# Mutating a minibinder against a DNA specificity protein

The target is a type I restriction modification DNA specificity domain-containing protein from Pseudomonadota.

Target sequence: MKTALKQITTLMAGHPFRGSIQHASDGEVSVVQMKDVDPESGIDSTDLFKVHLTGWKNPDYLKPGDILFNGRGNRIFAVLVERDFRTTVAGPHFFIVRVQPTIVRPAYLVWYINHNQAQRYFSRHVAGTALPHINRTTLEDLPVIVPPLEVQERIVNAHVCRLKEKALLERLIEKKKQFLDALLDKTLEQYQ

Starting binder sequence: SSKAKRAKVIGYYGMIAKAKGKVQTAIFRLGAAIRKAKADKKNAKKNQKAVDKAGKKLLAARQHYVKLLQEAKDYLDSPNVKVDDMVS

In silico complex, binder last:
Amino acid sequence: MKTALKQITTLMAGHPFRGSIQHASDGEVSVVQMKDVDPESGIDSTDLFKVHLTGWKNPDYLKPGDILFNGRGNRIFAVLVERDFRTTVAGPHFFIVRVQPTIVRPAYLVWYINHNQAQRYFSRHVAGTALPHINRTTLEDLPVIVPPLEVQERIVNAHVCRLKEKALLERLIEKKKQFLDALLDKTLEQYQ
Amino acid sequence: SSKAKRAKVIGYYGMIAKAKGKVQTAIFRLGAAIRKAKADKKNAKKNQKAVDKAGKKLLAARQHYVKLLQEAKDYLDSPNVKVDDMVS
Repeated sequence: MKTALKQITTLMAGHPFRGSIQHASDGEVSVVQMKDVDPESGIDSTDLFKVHLTGWKNPDYLKPGDILFNGRGNRIFAVLVERDFRTTVAGPHFFIVRVQPTIVRPAYLVWYINHNQAQRYFSRHVAGTALPHINRTTLEDLPVIVPPLEVQERIVNAHVCRLKEKALLERLIEKKKQFLDALLDKTLEQYQ
Repeated sequence: SSKAKRAKVIGYYGMIAKAKGKVQTAIFRLGAAIRKAKADKKNAKKNQKAVDKAGKKLLAARQHYVKLLQEAKDYLDSPNVKVDDMVS
């Protein structure tokens, strides 16, 4: 099945902050900003800025399964809200993409948006300014291939394996480097 | 002992090398199943089932390989295993 993103999701804007976001140590609401996200490692919640949202009723708090989409700057990508961060909003650069869960898995859609076919679509529809961006209509009109749920799960599982493999190989390479460095240090001790 | 720790690390790398080989074999077999499905349209349903089976085996082989990588990483990161054990 092939469909437009808007047919299987609800799209919301990130919270409309005025000016730069200022950290308040006693803030009751956390904010996910560009510095806190990476398409391979996801959302890093360790140092989220906190704010007061005085005067706002019912902010669009993030829910597990939400997708944060960045359509501005040098890199267009999505990340998954994997867990309940509680009282957390997305910064103004993001769209929040909330899936219609009976047809598409959130993790599959994040993978699809970050994958070659969706990325080629975005590259063809980026505004021609010095700062490329994807507007709401372009995102809504993204053609999405929606295979059966079991195929979506196999794709997600293969991608998760790929990410785990990469991280684990990098760690094992670092251990081998530590071993070699210690051996070379031991060799140099002979000449002290 | 440091010798026992080095032997266990060598064992992990041996198992990892074997598992990586099985992933490569599964990639080859999936490719062969796909090529046969394209060449033999008479048996399209049978050939599609063979492609699906080969794809599932590849995923399983990759999952096993990643599990071994995780076990090796966890062992090497454990507080009982020090760099000096590997060089002594």

All structures here are computer models, and each effect on binding is predicted from them rather than measured.

## Leucines of the second helix

What happens when the binder takes the mutation Leu69→Lys?

Predicted affinity is far lower, so the starting design remains the parent sequence. Leu69 nestles against the target's Glu165, Leu168 and Leu169, whereas the lysine candidate cannot be placed reliably on the target. A likely reason is the cost of burying a charge beside leucines, even with a glutamate nearby.

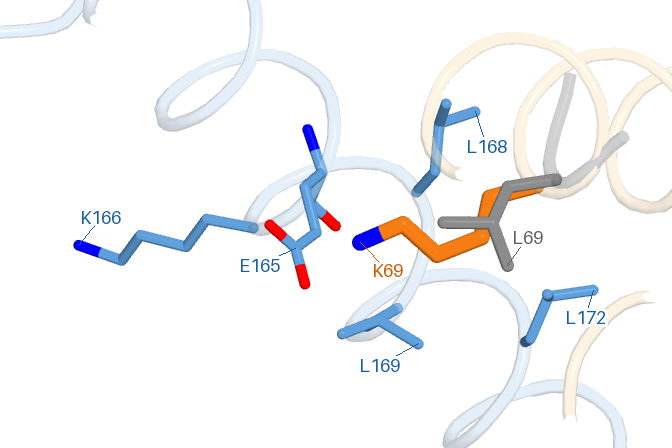
Leu69→Lys is overlaid on the parent's pose, with the old side chain gray, the new one orange, and target residues including Glu165, Leu168 and Leu169 blue. Here and below, any dashes link polar atoms that lie close in one sampled model; the text counts only contacts that most of the models share.

How does the binder fare with Leu59→Ser, earlier in the same helix?

This candidate underperforms in silico and is dropped. Leucine touches the target's Asn157 and Ala158, but the small, polar serine finds no lasting partner. Binder Arg62 also loses its salt bridge to target Glu165, and a new hydrogen bond from binder Tyr65 to that glutamate apparently cannot compensate.

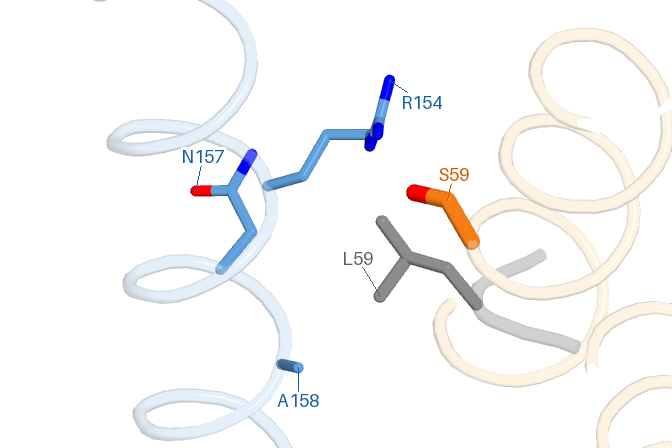
Leu59→Ser is shown with target Arg154, Asn157 and Ala158.

## The third helix

What does Met86→Tyr do near the binder's C-terminus?

It is predicted to weaken binding, and methionine stays. Both side chains lie against the target's Phe179, so the contacts do not explain the difference.

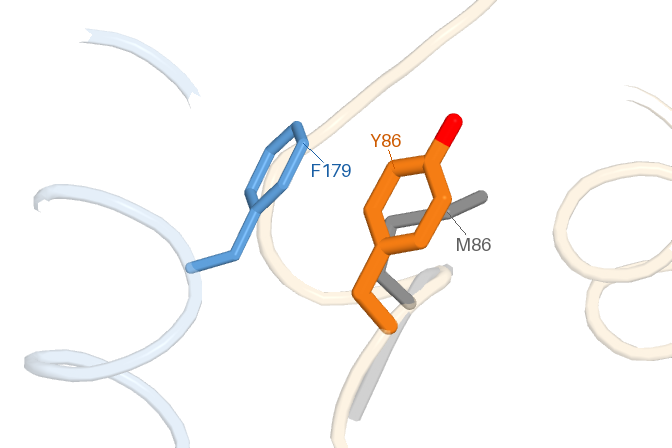
Met86→Tyr appears beside target Phe179.

Does Val83→His in the binder change predicted affinity?

Predicted affinity is lower, and the mutation is discarded. Valine meets target Gln178, while the larger, more polar histidine meets Ala182 instead. That shift may suit the third helix less well, even though binder Arg62 and Leu69 gain contacts with target Cys161 and Leu172, respectively.

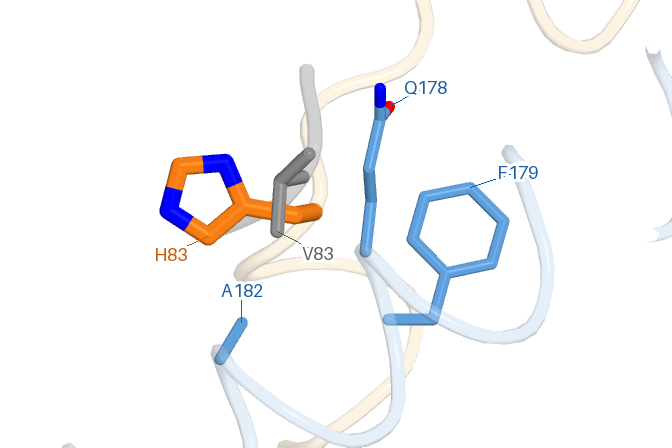
Val83→His is drawn with target Gln178, Phe179 and Ala182.

## The middle of the second helix

What follows when Ala72→Phe gives the binder an aromatic ring?

Predicted binding is about the same, and the parent sequence stands. Alanine only grazes the target's Leu172, and phenylalanine makes fuller contact with it. Reaching that leucine is evidently not enough in itself.

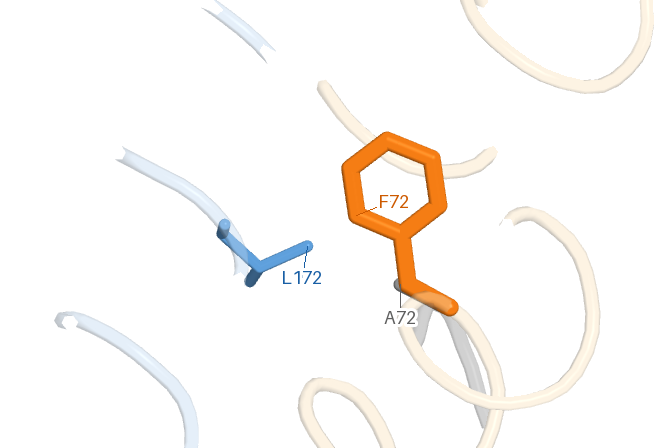
Ala72→Phe is shown opposite target Leu172.

And what of Ala72→Leu at the same binder position?

This mutation is predicted to strengthen binding greatly, and the candidate becomes the parent sequence. Leu72 settles against target Leu172. Along the helix, binder Leu59 now reaches target Arg154, and binder Arg62 touches target Cys161 and hydrogen-bonds to the backbone of Ala158, although binder Leu69 loses touch with target Glu165.

Since phenylalanine also reaches Leu172, shape probably matters as well as hydrophobicity. A branched aliphatic chain may fill the space and seat the helix in a way that a flat ring does not.

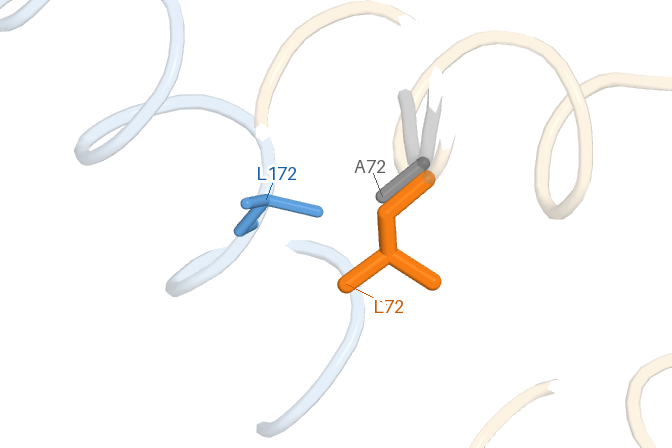
Ala72→Leu is shown opposite target Leu172.

With Leu72 in place, how does the binder respond to Tyr65→Trp?

It underperforms by a wide margin in silico, so tyrosine is retained. Either ring rests against target Glu165, but the newly acquired contacts of binder Leu59 and Arg62 with target Arg154, Ala158 and Cys161 disappear. The bulkier indole may disturb how this stretch of helix sits.

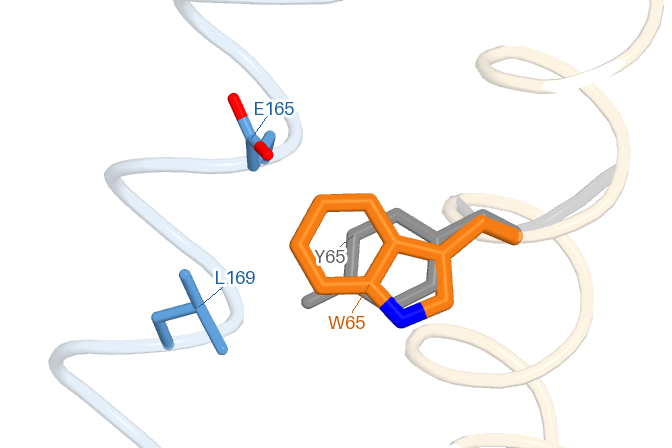
Tyr65→Trp appears with target Glu165 and Leu169.

## Around the target's Phe179

What is the effect of Val87→Ile in the binder's third helix?

Predicted affinity is essentially unchanged, and the mutation is not kept. Both residues contact the target's Phe179, Ala182, Leu183 and Lys186, so the extra carbon finds no new partner. Farther away, binder Arg62 gains a contact with target Arg162, to no evident benefit.

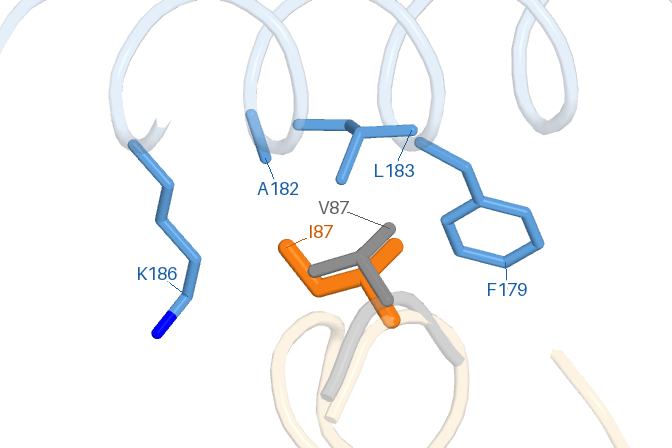
Val87→Ile is drawn among target Phe179, Ala182, Leu183 and Lys186.

How does a candidate carrying Val83→Thr compare?

It performs on a par with the parent sequence in silico and does not replace it. Binder Val83 now touches target Gln178 and Phe179, and threonine keeps only Phe179. Threonine closely resembles valine in size and branching, which may be why it is tolerated where histidine, tried in the starting design, is not.

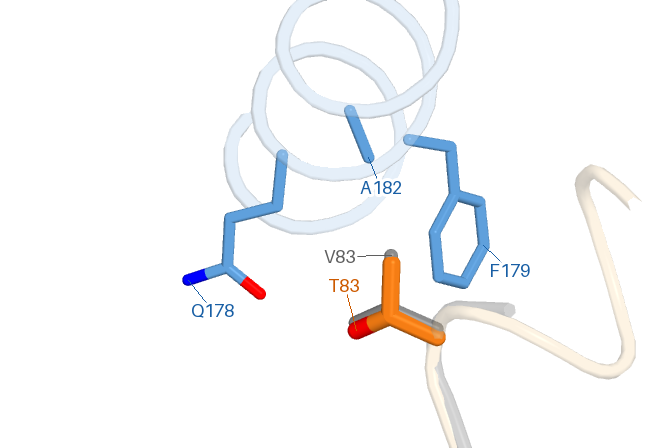
Val83→Thr is shown with target Gln178, Phe179 and Ala182.

What comes of Leu76→Ala, late in the binder's second helix?

The mutation is predicted to weaken binding and is set aside. Leucine lies against target Lys175 and Phe179, whereas alanine offers only a backbone hydrogen bond to Lys175. Binder Val83 also loses contact with Phe179, suggesting that a long side chain at position 76 supports a hydrophobic cluster around that ring.

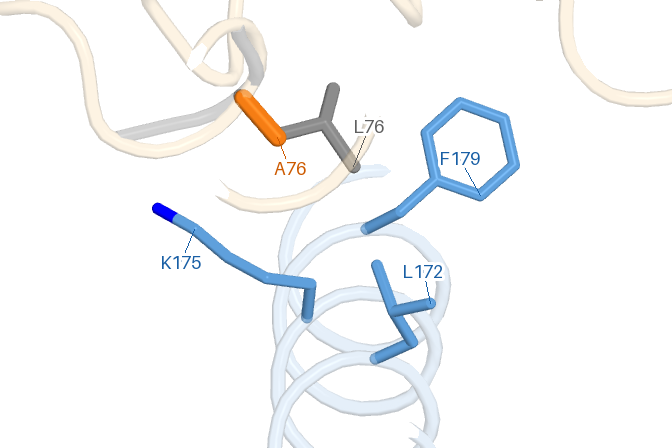
Leu76→Ala appears with target Leu172, Lys175 and Phe179.

## Along the second helix

How does Arg62→Met, which removes a positive charge from the binder, turn out?

Predicted affinity is higher, and Met62 joins Leu72 in the parent sequence. Arginine forms a salt bridge with target Glu165, hydrogen-bonds to the backbone of Ala158 and touches Cys161. Methionine gives up those polar bonds and fits against Ala158 and Cys161. Meanwhile, binder Gln63 reaches Cys161, and target Glu165 gains a hydrogen bond from binder Tyr65 and a contact with binder Leu69.

A flexible nonpolar chain plausibly suits this alanine and cysteine patch. Salt bridges carry a cost in lost hydration, so one can be dispensable, especially when the remaining charge finds another partner.

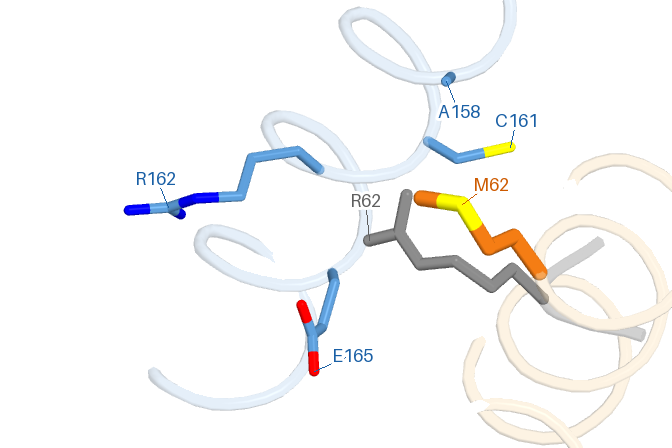
Arg62→Met is drawn with target Ala158, Cys161, Arg162 and Glu165.

What does Leu76→Met do to this binder?

Predicted binding hardly moves, and leucine stays. Methionine preserves the backbone hydrogen bond to target Lys175 and the contact with Phe179, though it no longer lies against Lys175. Taken with the alanine candidate, this suggests that reaching Phe179 is the side chain's more important job.

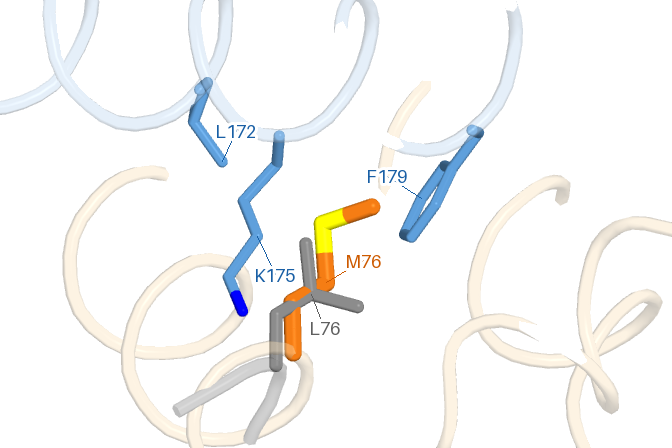
Leu76→Met is shown beside target Leu172, Lys175 and Phe179.

Where does Val66→Ser leave the binder?

It underperforms the parent sequence in silico and is not carried forward. Valine sits against target Cys161 and Lys164, while serine merely brushes Lys164 and Leu168. Binder Gln63 loses its contact with Cys161 too. Serine probably has too little nonpolar surface to cover the cysteine and the lysine's hydrocarbon stem.

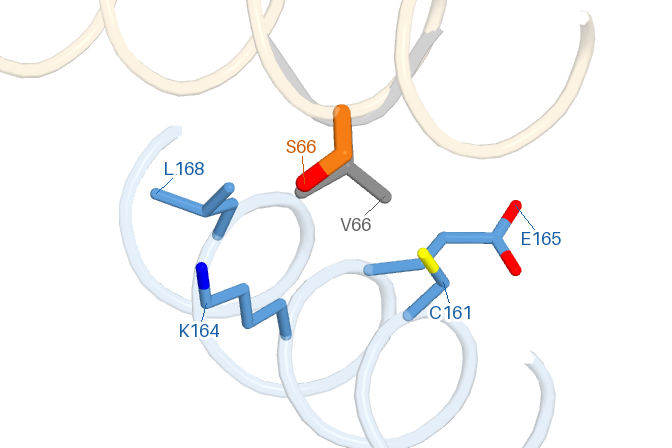
Val66→Ser appears with target Cys161, Lys164, Glu165 and Leu168.

## The outer parts of the interface

Does the binder's predicted affinity shift with Val87→Met?

It stays roughly level, and the parent sequence is unchanged. Methionine keeps valine's contacts with target Ala182, Leu183 and Lys186 but misses Phe179. Binder Leu76, Val83 and Met86 still touch that ring, which may make the loss unimportant.

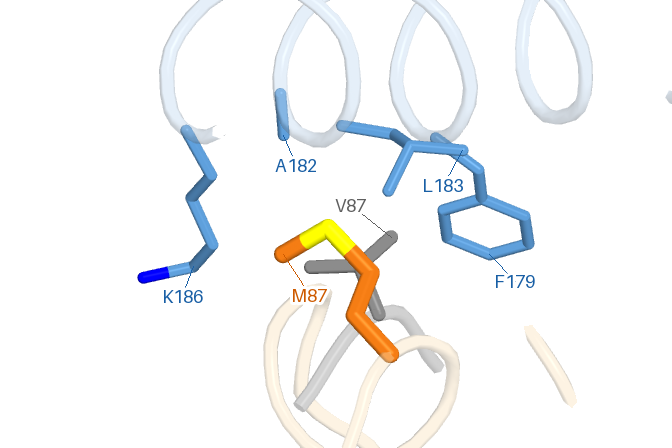
Val87→Met is drawn with target Phe179, Ala182, Leu183 and Lys186.

What about a shorter side chain at that binder position, Val87→Ala?

This candidate also roughly matches the parent sequence in silico, and valine is kept. Alanine contacts target Ala182 alone, giving up Phe179, Leu183 and Lys186. A residue can therefore look well connected in a model while apparently adding little to predicted affinity.

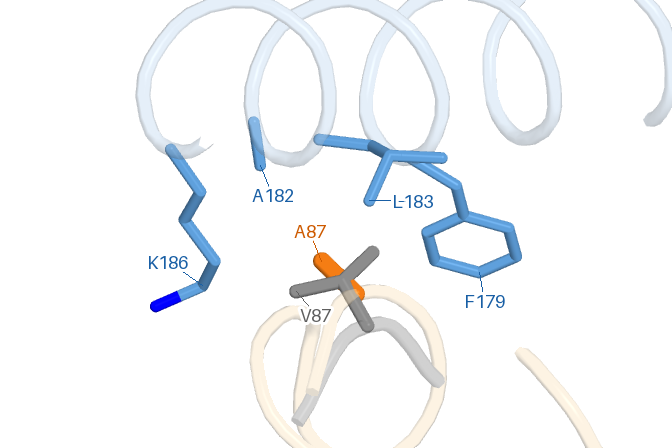
Val87→Ala is shown among target Phe179, Ala182, Leu183 and Lys186.

How does Asp77→Glu, which lengthens an acidic side chain of the binder, perform?

It has no clear effect on predicted binding and is not adopted. Aspartate forms salt bridges with target Arg171 and Lys175. Glutamate retains only the one to Arg171, and the backbone hydrogen bond from binder Leu76 to Lys175 also goes. These polar links to Lys175 seem dispensable.

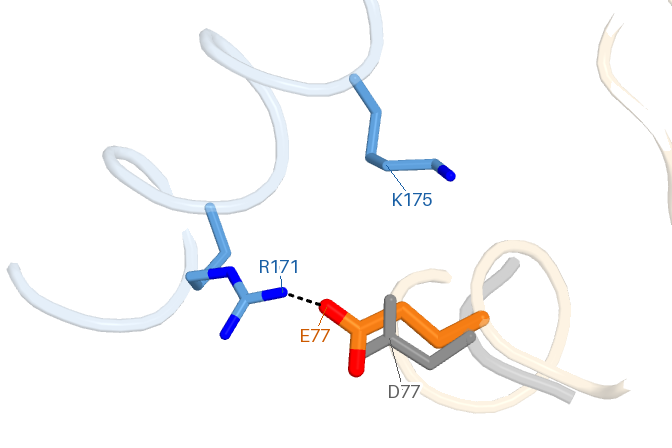
Asp77→Glu appears with target Arg171 and Lys175.

What results from Leu59→Met in the binder's second helix?

Predicted affinity is lower, so leucine remains. Both side chains meet target Arg154, Asn157 and Ala158, although binder Gln63 loses contact with target Cys161. The direct contacts do not explain the drop, but with serine also underperforming here, leucine's branched shape may matter.

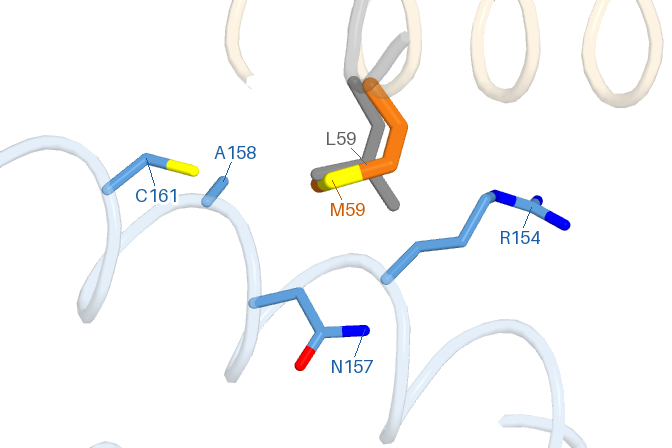
Leu59→Met is drawn with target Arg154, Asn157, Ala158 and Cys161.

## The interface as a whole

The best design in silico carries Arg62→Met/Ala72→Leu, and its predicted affinity is far higher than that of the starting binder.

Final binder sequence: SSKAKRAKVIGYYGMIAKAKGKVQTAIFRLGAAIRKAKADKKNAKKNQKAVDKAGKKLLAAMQHYVKLLQELKDYLDSPNVKVDDMVS

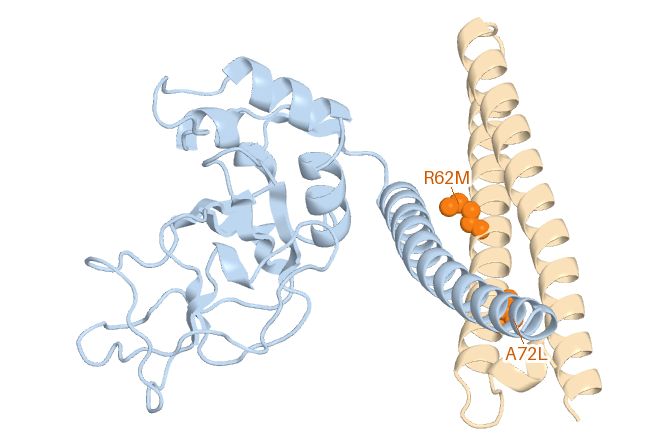
The final complex shows the target in pale blue, the binder in pale orange and the Arg62→Met/Ala72→Leu side chains as orange spheres.

In the confidently modelled complex, the binder follows a helical surface of the target from Glu150 to Lys186. The binder's second helix carries most of the interface, and the predictions favor a stripe of medium-sized nonpolar side chains along it. Leu72, facing target Leu172, brings the largest gain, which phenylalanine does not match. Met62 is preferred to arginine against target Ala158 and Cys161.

The predictions also favor keeping binder Leu59 against target Asn157 and Ala158, Val66 against Cys161 and Lys164, Leu69 against Leu168 and Leu169, and Tyr65 beside Glu165. Around target Phe179, they support leucine or methionine at binder position 76, valine or threonine at 83, and methionine at 86. Binder position 87 accepts nonpolar residues from alanine to methionine, and either acidic residue serves at 77, opposite target Arg171.

The binder mutations most strongly disfavored in silico are lysine at 69 and tryptophan at 65. The predictions also argue against shrinking 59 or 66 to serine or 76 to alanine, against methionine at 59, and against histidine at 83 or tyrosine at 86. Overall, they favor nonpolar side chains whose shape fits each patch over added bulk alone.